Side-chain replacements in a nanobody directed at the protease Prp

The starting design is a nanobody (VHH) modelled against a helix and a neighboring strand of the ribosomal processing cysteine protease Prp from Spirochaetota.

Target sequence: MIDVVLVLDADGCLSSVEANGHAGKGVRGSDPVCAAVTVLLRTTLAVLEGAVPGISAASTGRGSLAFRAPAAAEETTALLRYAAVFLLEGIGSLQKEYPDAVHMRVERTKLILED

Starting nanobody sequence: EVQLLESGGGEVQPGGSLRLSCAASGFTFNVPLQSWYRQAPGKQREWVSHITSTGNIEYAESVKGRFTISRDNAKNTLYLQMSSLRAEDTAVYYCARLLLSDGTVQEVWGQGTLVTVKP

Folding the sequences together gives this model.
């Protein structure tokens, strides 16, 4: 099971992604889904690193991947929105077809919820 | 061009219920994310709830257990069922959609519907 959390800002721009549970020791039958999620996330990160200054990324020893975008600027807003839609659709379709292998949750940035 | 129109707002006593609707007109294709927001007088707009194209639903902590988001794809309409309303729920409620328009991803907003919970 891979758990993916997407965080979006108030404008629908991608703010962060975290995926946990993809490991080289995964259950047989779930490995192709883990590979698909990994490719979607790593490809998105590679595109964003080339275009968005200040992207930070981390990988942990527990088969997790996380990256965080800075606040969207005028010149990066369109790309960060497209990245959000790309991941919503790609990971969402994997979850729909393989609900026992992938679960995605979509959250909003805490700045929108500031009391 | 997609236009969103909220309806169902009004005055209600504490503990009451309202159902908000957000009807979309114009060209409507895949809609990855549909959301409700609200803005109380003198406050910043806050997120209330959303539903994704795959049916994932989340709520702000302040409304969990009292509000229910739903959609009717055949009617191109998003709903917010509000129950156990409190004075602090008084706000203008907006719906929003994240969708592809003119080759770019854009967020489209309605004009809002006022909900007043009288003390």

All structures and binding changes described here are computed, and none has been measured. Residues are numbered sequentially along each chain, without an antibody numbering scheme.

The nanobody's CDR1 and CDR3 loops rest on the target helix that bears Arg81, Tyr82, Val85, Leu88 and Glu89. CDR2 reaches from this helix to the target strand running from Met104 to Arg108, and binder Ser35, Tyr37, Trp47 and His50 gather around that arginine. CDR3 also approaches a target loop at Asp11 and Gly12. Each trial modifies the best design so far, called the template, and is judged against it.

Trial 1 changes Pro32 to Leu in CDR1, where the proline lies against target Val85 and Leu88. The variant is predicted to bind more weakly and is set aside. It cannot be placed reliably on the target, but a plausible reading is that leucine is too long for the space beside the helix.

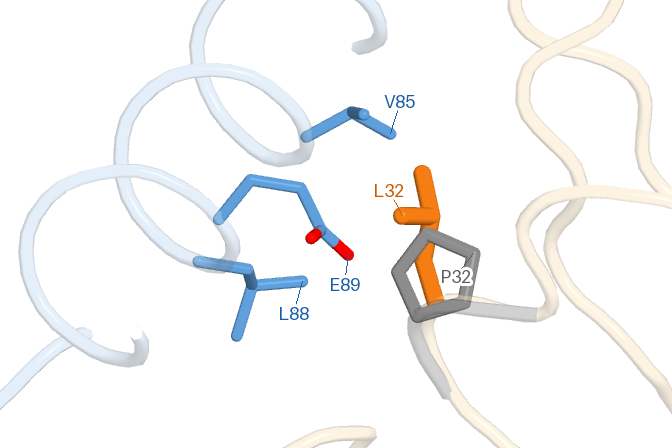
Pro32 to Leu is overlaid on the template's pose, with the old side chain in gray, the new one in orange, and target Val85, Leu88 and Glu89 in blue. In every panel, a dashed line is a polar contact in that particular model; only those that persist from model to model count as bonds in the text.

Trial 2 changes Asn56 to His in CDR2. The asparagine hydrogen-bonds to target Gln95 and the backbone of target Met104. The replacement is predicted to be harmless but brings no gain, so the template stands. Histidine keeps the backbone bond, while the Gln95 bond and a contact between binder Thr52 and target Val106 disappear, suggesting that these are dispensable here.

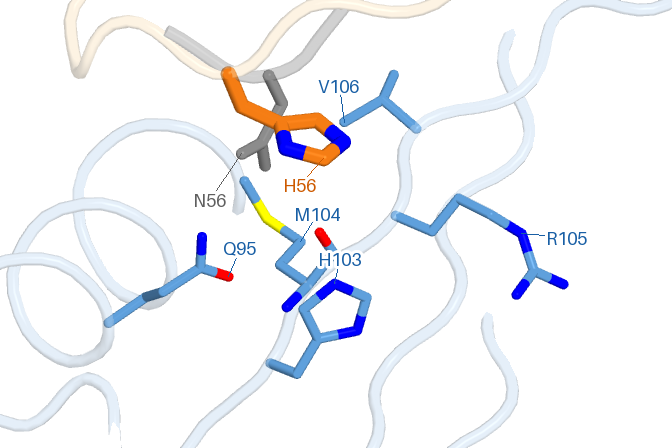
Asn56 to His is shown with target Gln95 and His103 through Val106.

Trial 3 combines Leu33 to Phe in CDR1 with Leu98 to Tyr in CDR3. Leu33 only grazes target Leu8 and Arg108, whereas Leu98 sits against target Gly12 and Val85. The pair is expected to reduce affinity and is dropped. No dependable binding geometry emerges, and although either aromatic ring might crowd the interface, this trial cannot separate their effects.

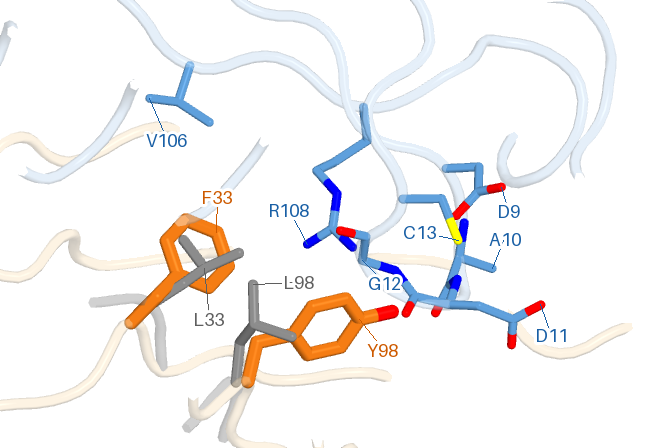
Leu33 to Phe and Leu98 to Tyr are overlaid on the template's pose near target Asp9 through Cys13, Val106 and Arg108.

Trial 4 pairs Asn30 to Ser in CDR1 with Val105 to Pro in CDR3. Asn30 hydrogen-bonds to target Glu89, and Val105 contacts target Arg81, Tyr82 and Val85. This variant is predicted to bind more tightly and becomes the template. Ser30 only brushes Glu89, and Pro105 stays against Arg81 and Tyr82. Elsewhere, binder Thr54 and Asn56 gain contacts with target Gln95 and Arg105, respectively, while binder Pro32 leaves Val85. Proline may stiffen CDR3 in a suitable shape, but neither replacement can be credited alone.

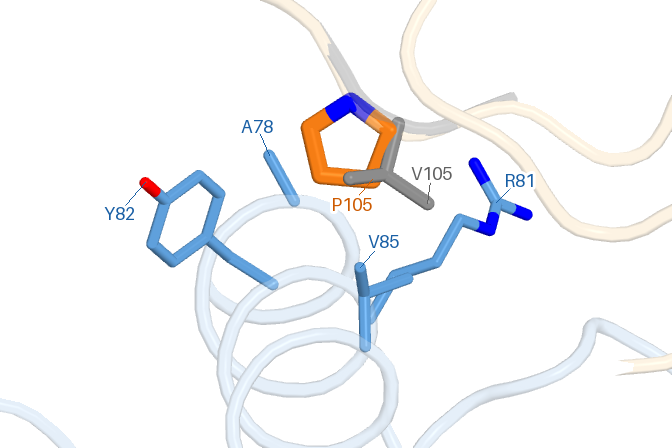
Val105 to Pro is shown against target Ala78, Arg81, Tyr82 and Val85.

Trial 5 tests Leu98 to Tyr by itself, the leucine now touching target Gly12, Arg81 and Val85. The change is computed to be unfavorable, and leucine is retained. The variant's placement is uncertain, but a large ring with a polar tip probably fits this site less well than an aliphatic chain. Tyr98 could therefore account for the loss in trial 3, leaving the effect of Phe33 unknown.

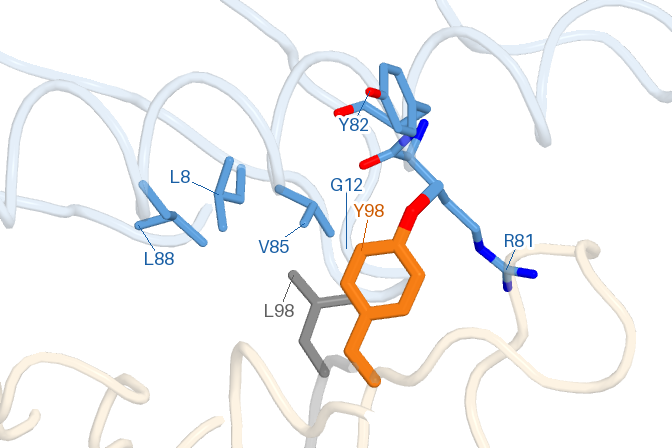
Leu98 to Tyr is shown among target Leu8, Gly12, Arg81, Tyr82, Val85 and Leu88.

Trial 6 changes Asn56 to Arg. In the current template, the asparagine leans on target Arg105 and hydrogen-bonds to the backbone of target Val106. The replacement is predicted to weaken binding greatly and is rejected. No trustworthy model of the complex results. Unlike asparagine or the tolerated histidine, arginine may be too long to bond with the strand backbone, and its charge may be repelled by Arg105.

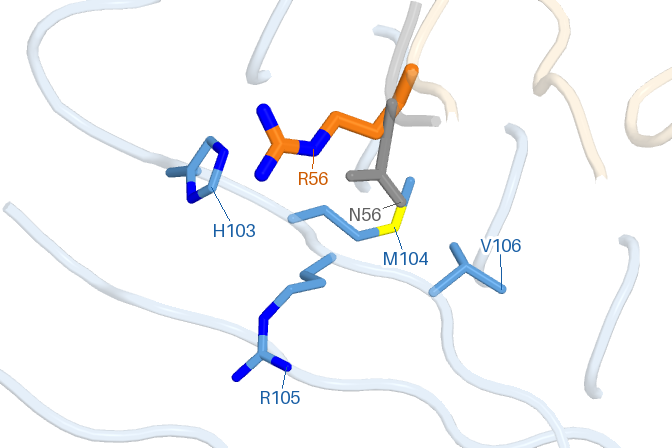
Asn56 to Arg is shown beside target His103, Met104, Arg105 and Val106.

Trial 7 changes Gln34 to Met at a CDR1 position with no persistent target contact. The variant is predicted to bind much more weakly, so glutamine stays. Its orientation on the target is unresolved, and the contacts do not explain the loss. Gln34 may support the nanobody's own structure beneath the binding surface.

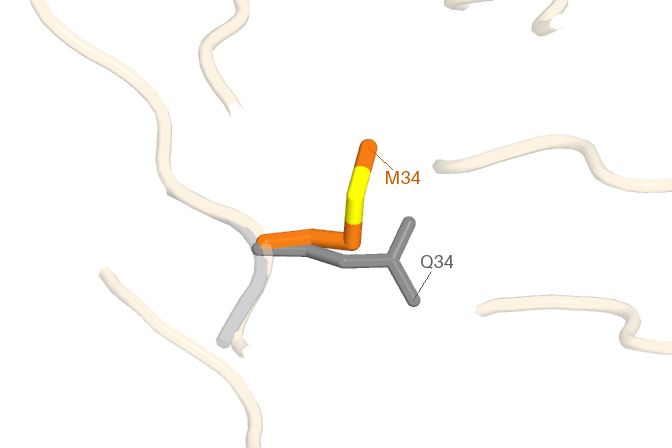
Gln34 to Met is overlaid on the template's pose, with no target residue near enough to draw.

Trial 8 changes Pro32 to Ala, the proline at this stage meeting target Leu88 and Glu89. The replacement is expected to enhance affinity and is carried forward. Ala32 settles on target Val85, and hydrogen bonds seen in the starting design return, from binder Ser53 to target Glu89 and from binder Asn56 to target Gln95 and the Met104 backbone. Binder Thr52, Thr54 and Asn56 give up packing against target Val106, Gln95 and Arg105, respectively. Given the result with leucine, a small side chain here probably lets the loops seat better.

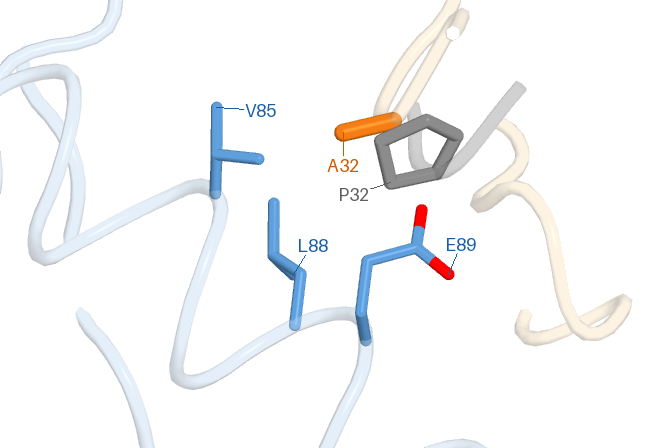
Pro32 to Ala is shown against target Val85, Leu88 and Glu89.

Trial 9 changes Ser53 to Arg in CDR2, where the serine hydrogen-bonds to target Glu89. This is computed to be strongly unfavorable, and the template is unchanged. Although arginine could in principle pair with glutamate, no credible bound arrangement is found. A gap spanned by serine may simply be too narrow for it.

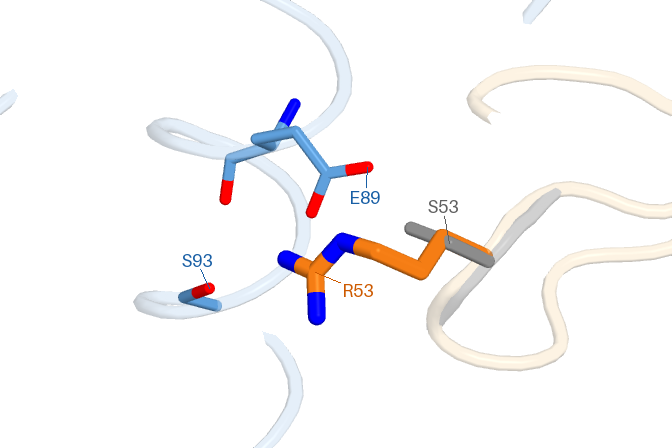
Ser53 to Arg is overlaid on the template's pose near target Glu89 and Ser93.

Trial 10 changes Ser30 to Ala, removing the hydroxyl from a residue in only glancing contact with target Glu89. The replacement is expected to reduce affinity sharply and is not kept. Ala30 makes no lasting target contact, and binder His50 loses a hydrogen bond to target Arg108. The local contacts hardly explain so large an effect, though a polar residue such as serine or the original asparagine may help shape CDR1.

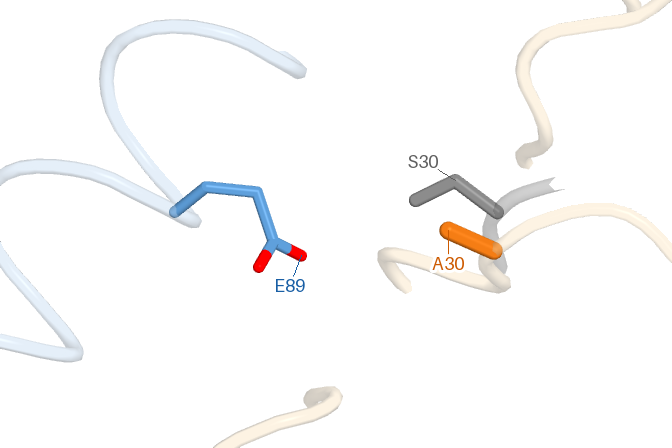
Ser30 to Ala is shown with target Glu89.

Trial 11 changes Ser53 to Ala, deleting the hydroxyl that bonds to target Glu89. The variant is predicted to bind far more weakly and is discarded. It adopts no well-defined position on the target. Since alanine adds no bulk, the missing hydrogen bond is the likely cause, and the result with arginine suggests that the donor must also be short.

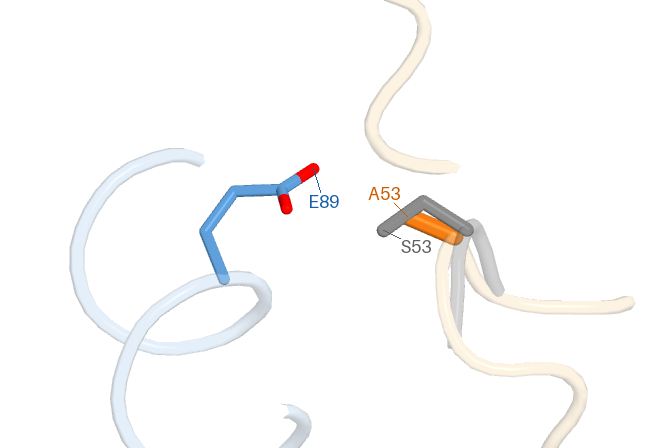
Ser53 to Ala is overlaid on the template's pose beside target Glu89.

Trial 12 changes Glu107 to Met in CDR3, where the glutamate lies against target Asp11. The replacement is predicted to strengthen binding and enters the template. Methionine maintains the contact with Asp11, while binder Pro105 loses one with target Ala78. The gain probably comes from removing repulsion between neighboring carboxylates while keeping a side chain of similar length.

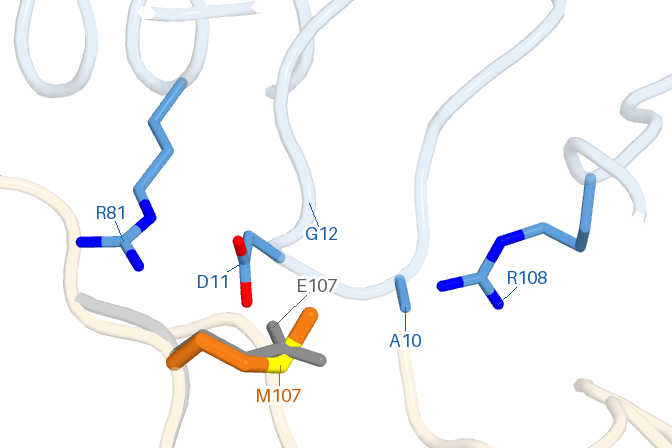
Glu107 to Met is shown with target Ala10, Asp11, Gly12, Arg81 and Arg108.

Trial 13 changes Gln106 to Ala at a CDR3 position that only skims target Arg81. The replacement is predicted to be very harmful, and glutamine remains. The complex cannot be modelled with confidence, and so slight a contact does not account for the loss. A larger side chain may be needed to maintain the loop's conformation.

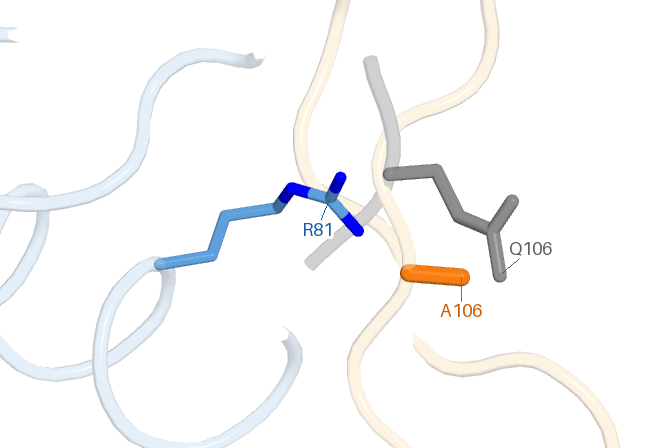
Gln106 to Ala is shown near target Arg81.

Trial 14 joins Thr54 to Trp in CDR2 with Met107 to Lys in CDR3. The threonine rests on target Gly92 and the methionine on target Asp11. Together they are expected to reduce affinity greatly, and neither replacement is adopted. With no reliable placement, any salt bridge from lysine to Asp11 remains conjecture. Tryptophan may collide with the helix, but the loss cannot be assigned to either residue.

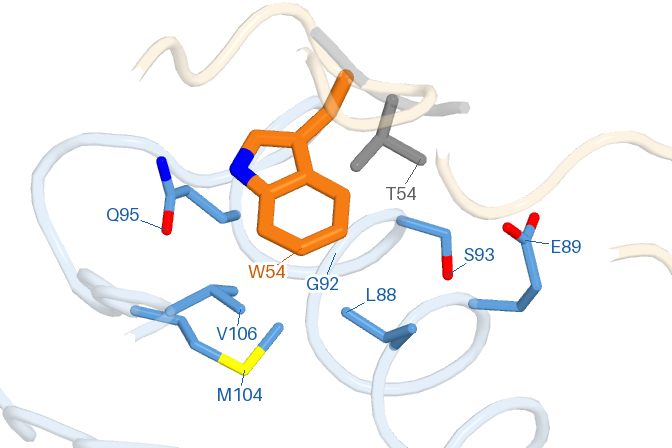
Thr54 to Trp is shown among target residues including Glu89, Gly92, Ser93, Gln95 and Met104.

Trial 15 changes Ala32 to Trp, where the alanine touches target Val85. The result is computed to be highly unfavorable, so alanine is kept. The new contacts are uncertain, but the series at this position points to limited room, since alanine improves on proline while leucine and tryptophan both fall behind their templates.

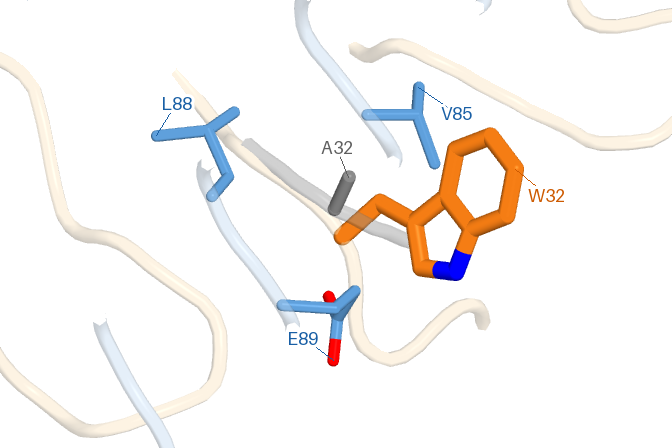
Ala32 to Trp is overlaid on the template's pose against target Val85, Leu88 and Glu89.

Trial 16 changes Met107 to Asp at the contact with target Asp11. This variant is predicted to bind much more weakly and is abandoned. No convincing complex is obtained, but aspartate would restore a negative charge beside Asp11, which supports the electrostatic reading of trial 12.

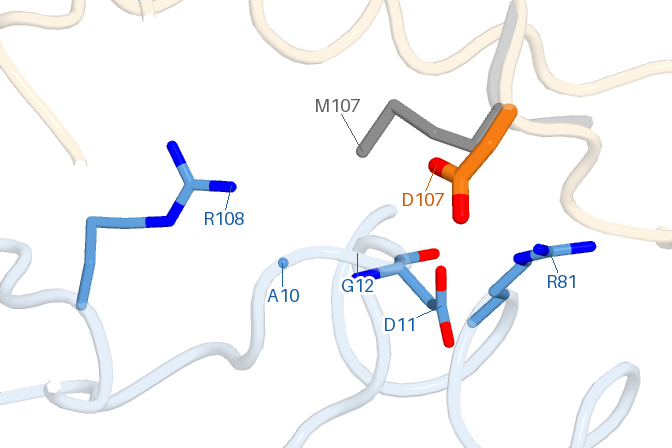
Met107 to Asp is overlaid on the template's pose near target Ala10, Asp11, Gly12, Arg81 and Arg108.

Trial 17 changes Thr54 to Leu, where the threonine lies over target Gly92. The replacement is predicted to weaken binding substantially and is left out. Leucine reaches both Gly92 and target Ser93, and binder Pro105 regains target Ala78, but binder Asn56 loses its hydrogen bond to target Gln95 and its packing against target Met104. The larger side chain may push CDR2 out of position, so added contact need not mean a better fit.

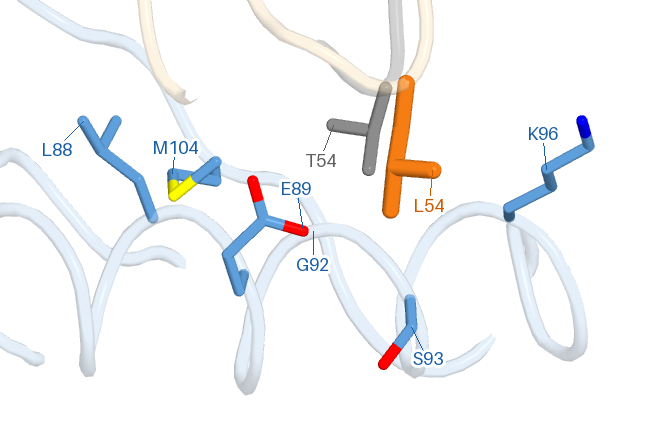
Thr54 to Leu is shown with target Leu88, Glu89, Gly92, Ser93, Lys96 and Met104.

Trial 18 changes Gln106 to Tyr, at the position in marginal contact with target Arg81. Predicted binding is essentially unchanged, and the template keeps glutamine. Tyrosine likewise scarcely reaches Arg81, although binder Leu100, Pro105 and Met107 gain contacts with target Val85, Ala78 and Gly12, respectively. Tolerance of tyrosine but not alanine suggests that this position needs some bulk more than a specific target interaction.

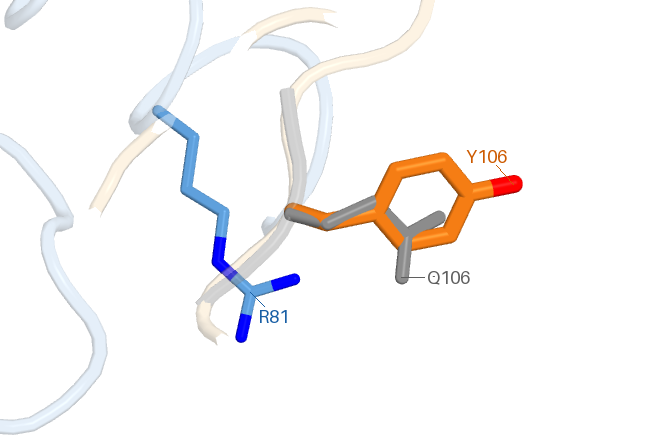
Gln106 to Tyr is shown near target Arg81.

The best design overall is the template established in trial 12, carrying Asn30 to Ser, Pro32 to Ala, Val105 to Pro and Glu107 to Met. It is predicted to bind far more tightly than the starting design, and its interface is modelled with confidence.

Final nanobody sequence: EVQLLESGGGEVQPGGSLRLSCAASGFTFSVALQSWYRQAPGKQREWVSHITSTGNIEYAESVKGRFTISRDNAKNTLYLQMSSLRAEDTAVYYCARLLLSDGTPQMVWGQGTLVTVKP

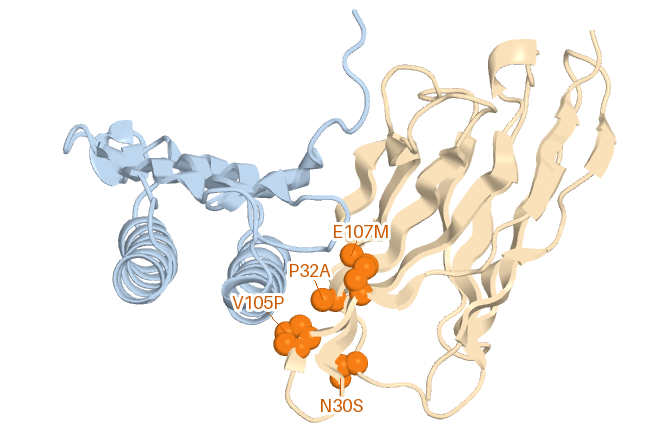
The whole final complex is shown with the target in pale blue, the binder in pale orange, and the side chains that differ from the start as orange spheres.

Taken together, the predictions favor a binder that meets the target helix with compact side chains. These are alanine at binder position 32 against target Val85, a short hydrogen-bond donor such as serine at 53 for target Glu89, and threonine rather than leucine at 54 over target Gly92. Binder Leu98, Leu100 and Pro105 cover the patch formed by target Arg81, Tyr82 and Val85, although Pro105 is supported only jointly with Ser30. Along the target strand, binder position 56 suits asparagine or histidine, either of which can bond to the backbone. Binder Ser35, Tyr37, Trp47 and His50 surround target Arg108 in both the starting and final models, but their contributions are untested.

Beside target Asp11, the predictions favor neutral methionine at binder position 107 over either acidic residue. They argue against added bulk at binder positions 32, 54 and 98, against arginine at 53 or 56, and against removing the hydroxyl at 53. They also favor keeping binder Ser30, Gln34 and a sizeable residue at 106, since a side chain that hardly meets the target can still matter greatly to predicted binding.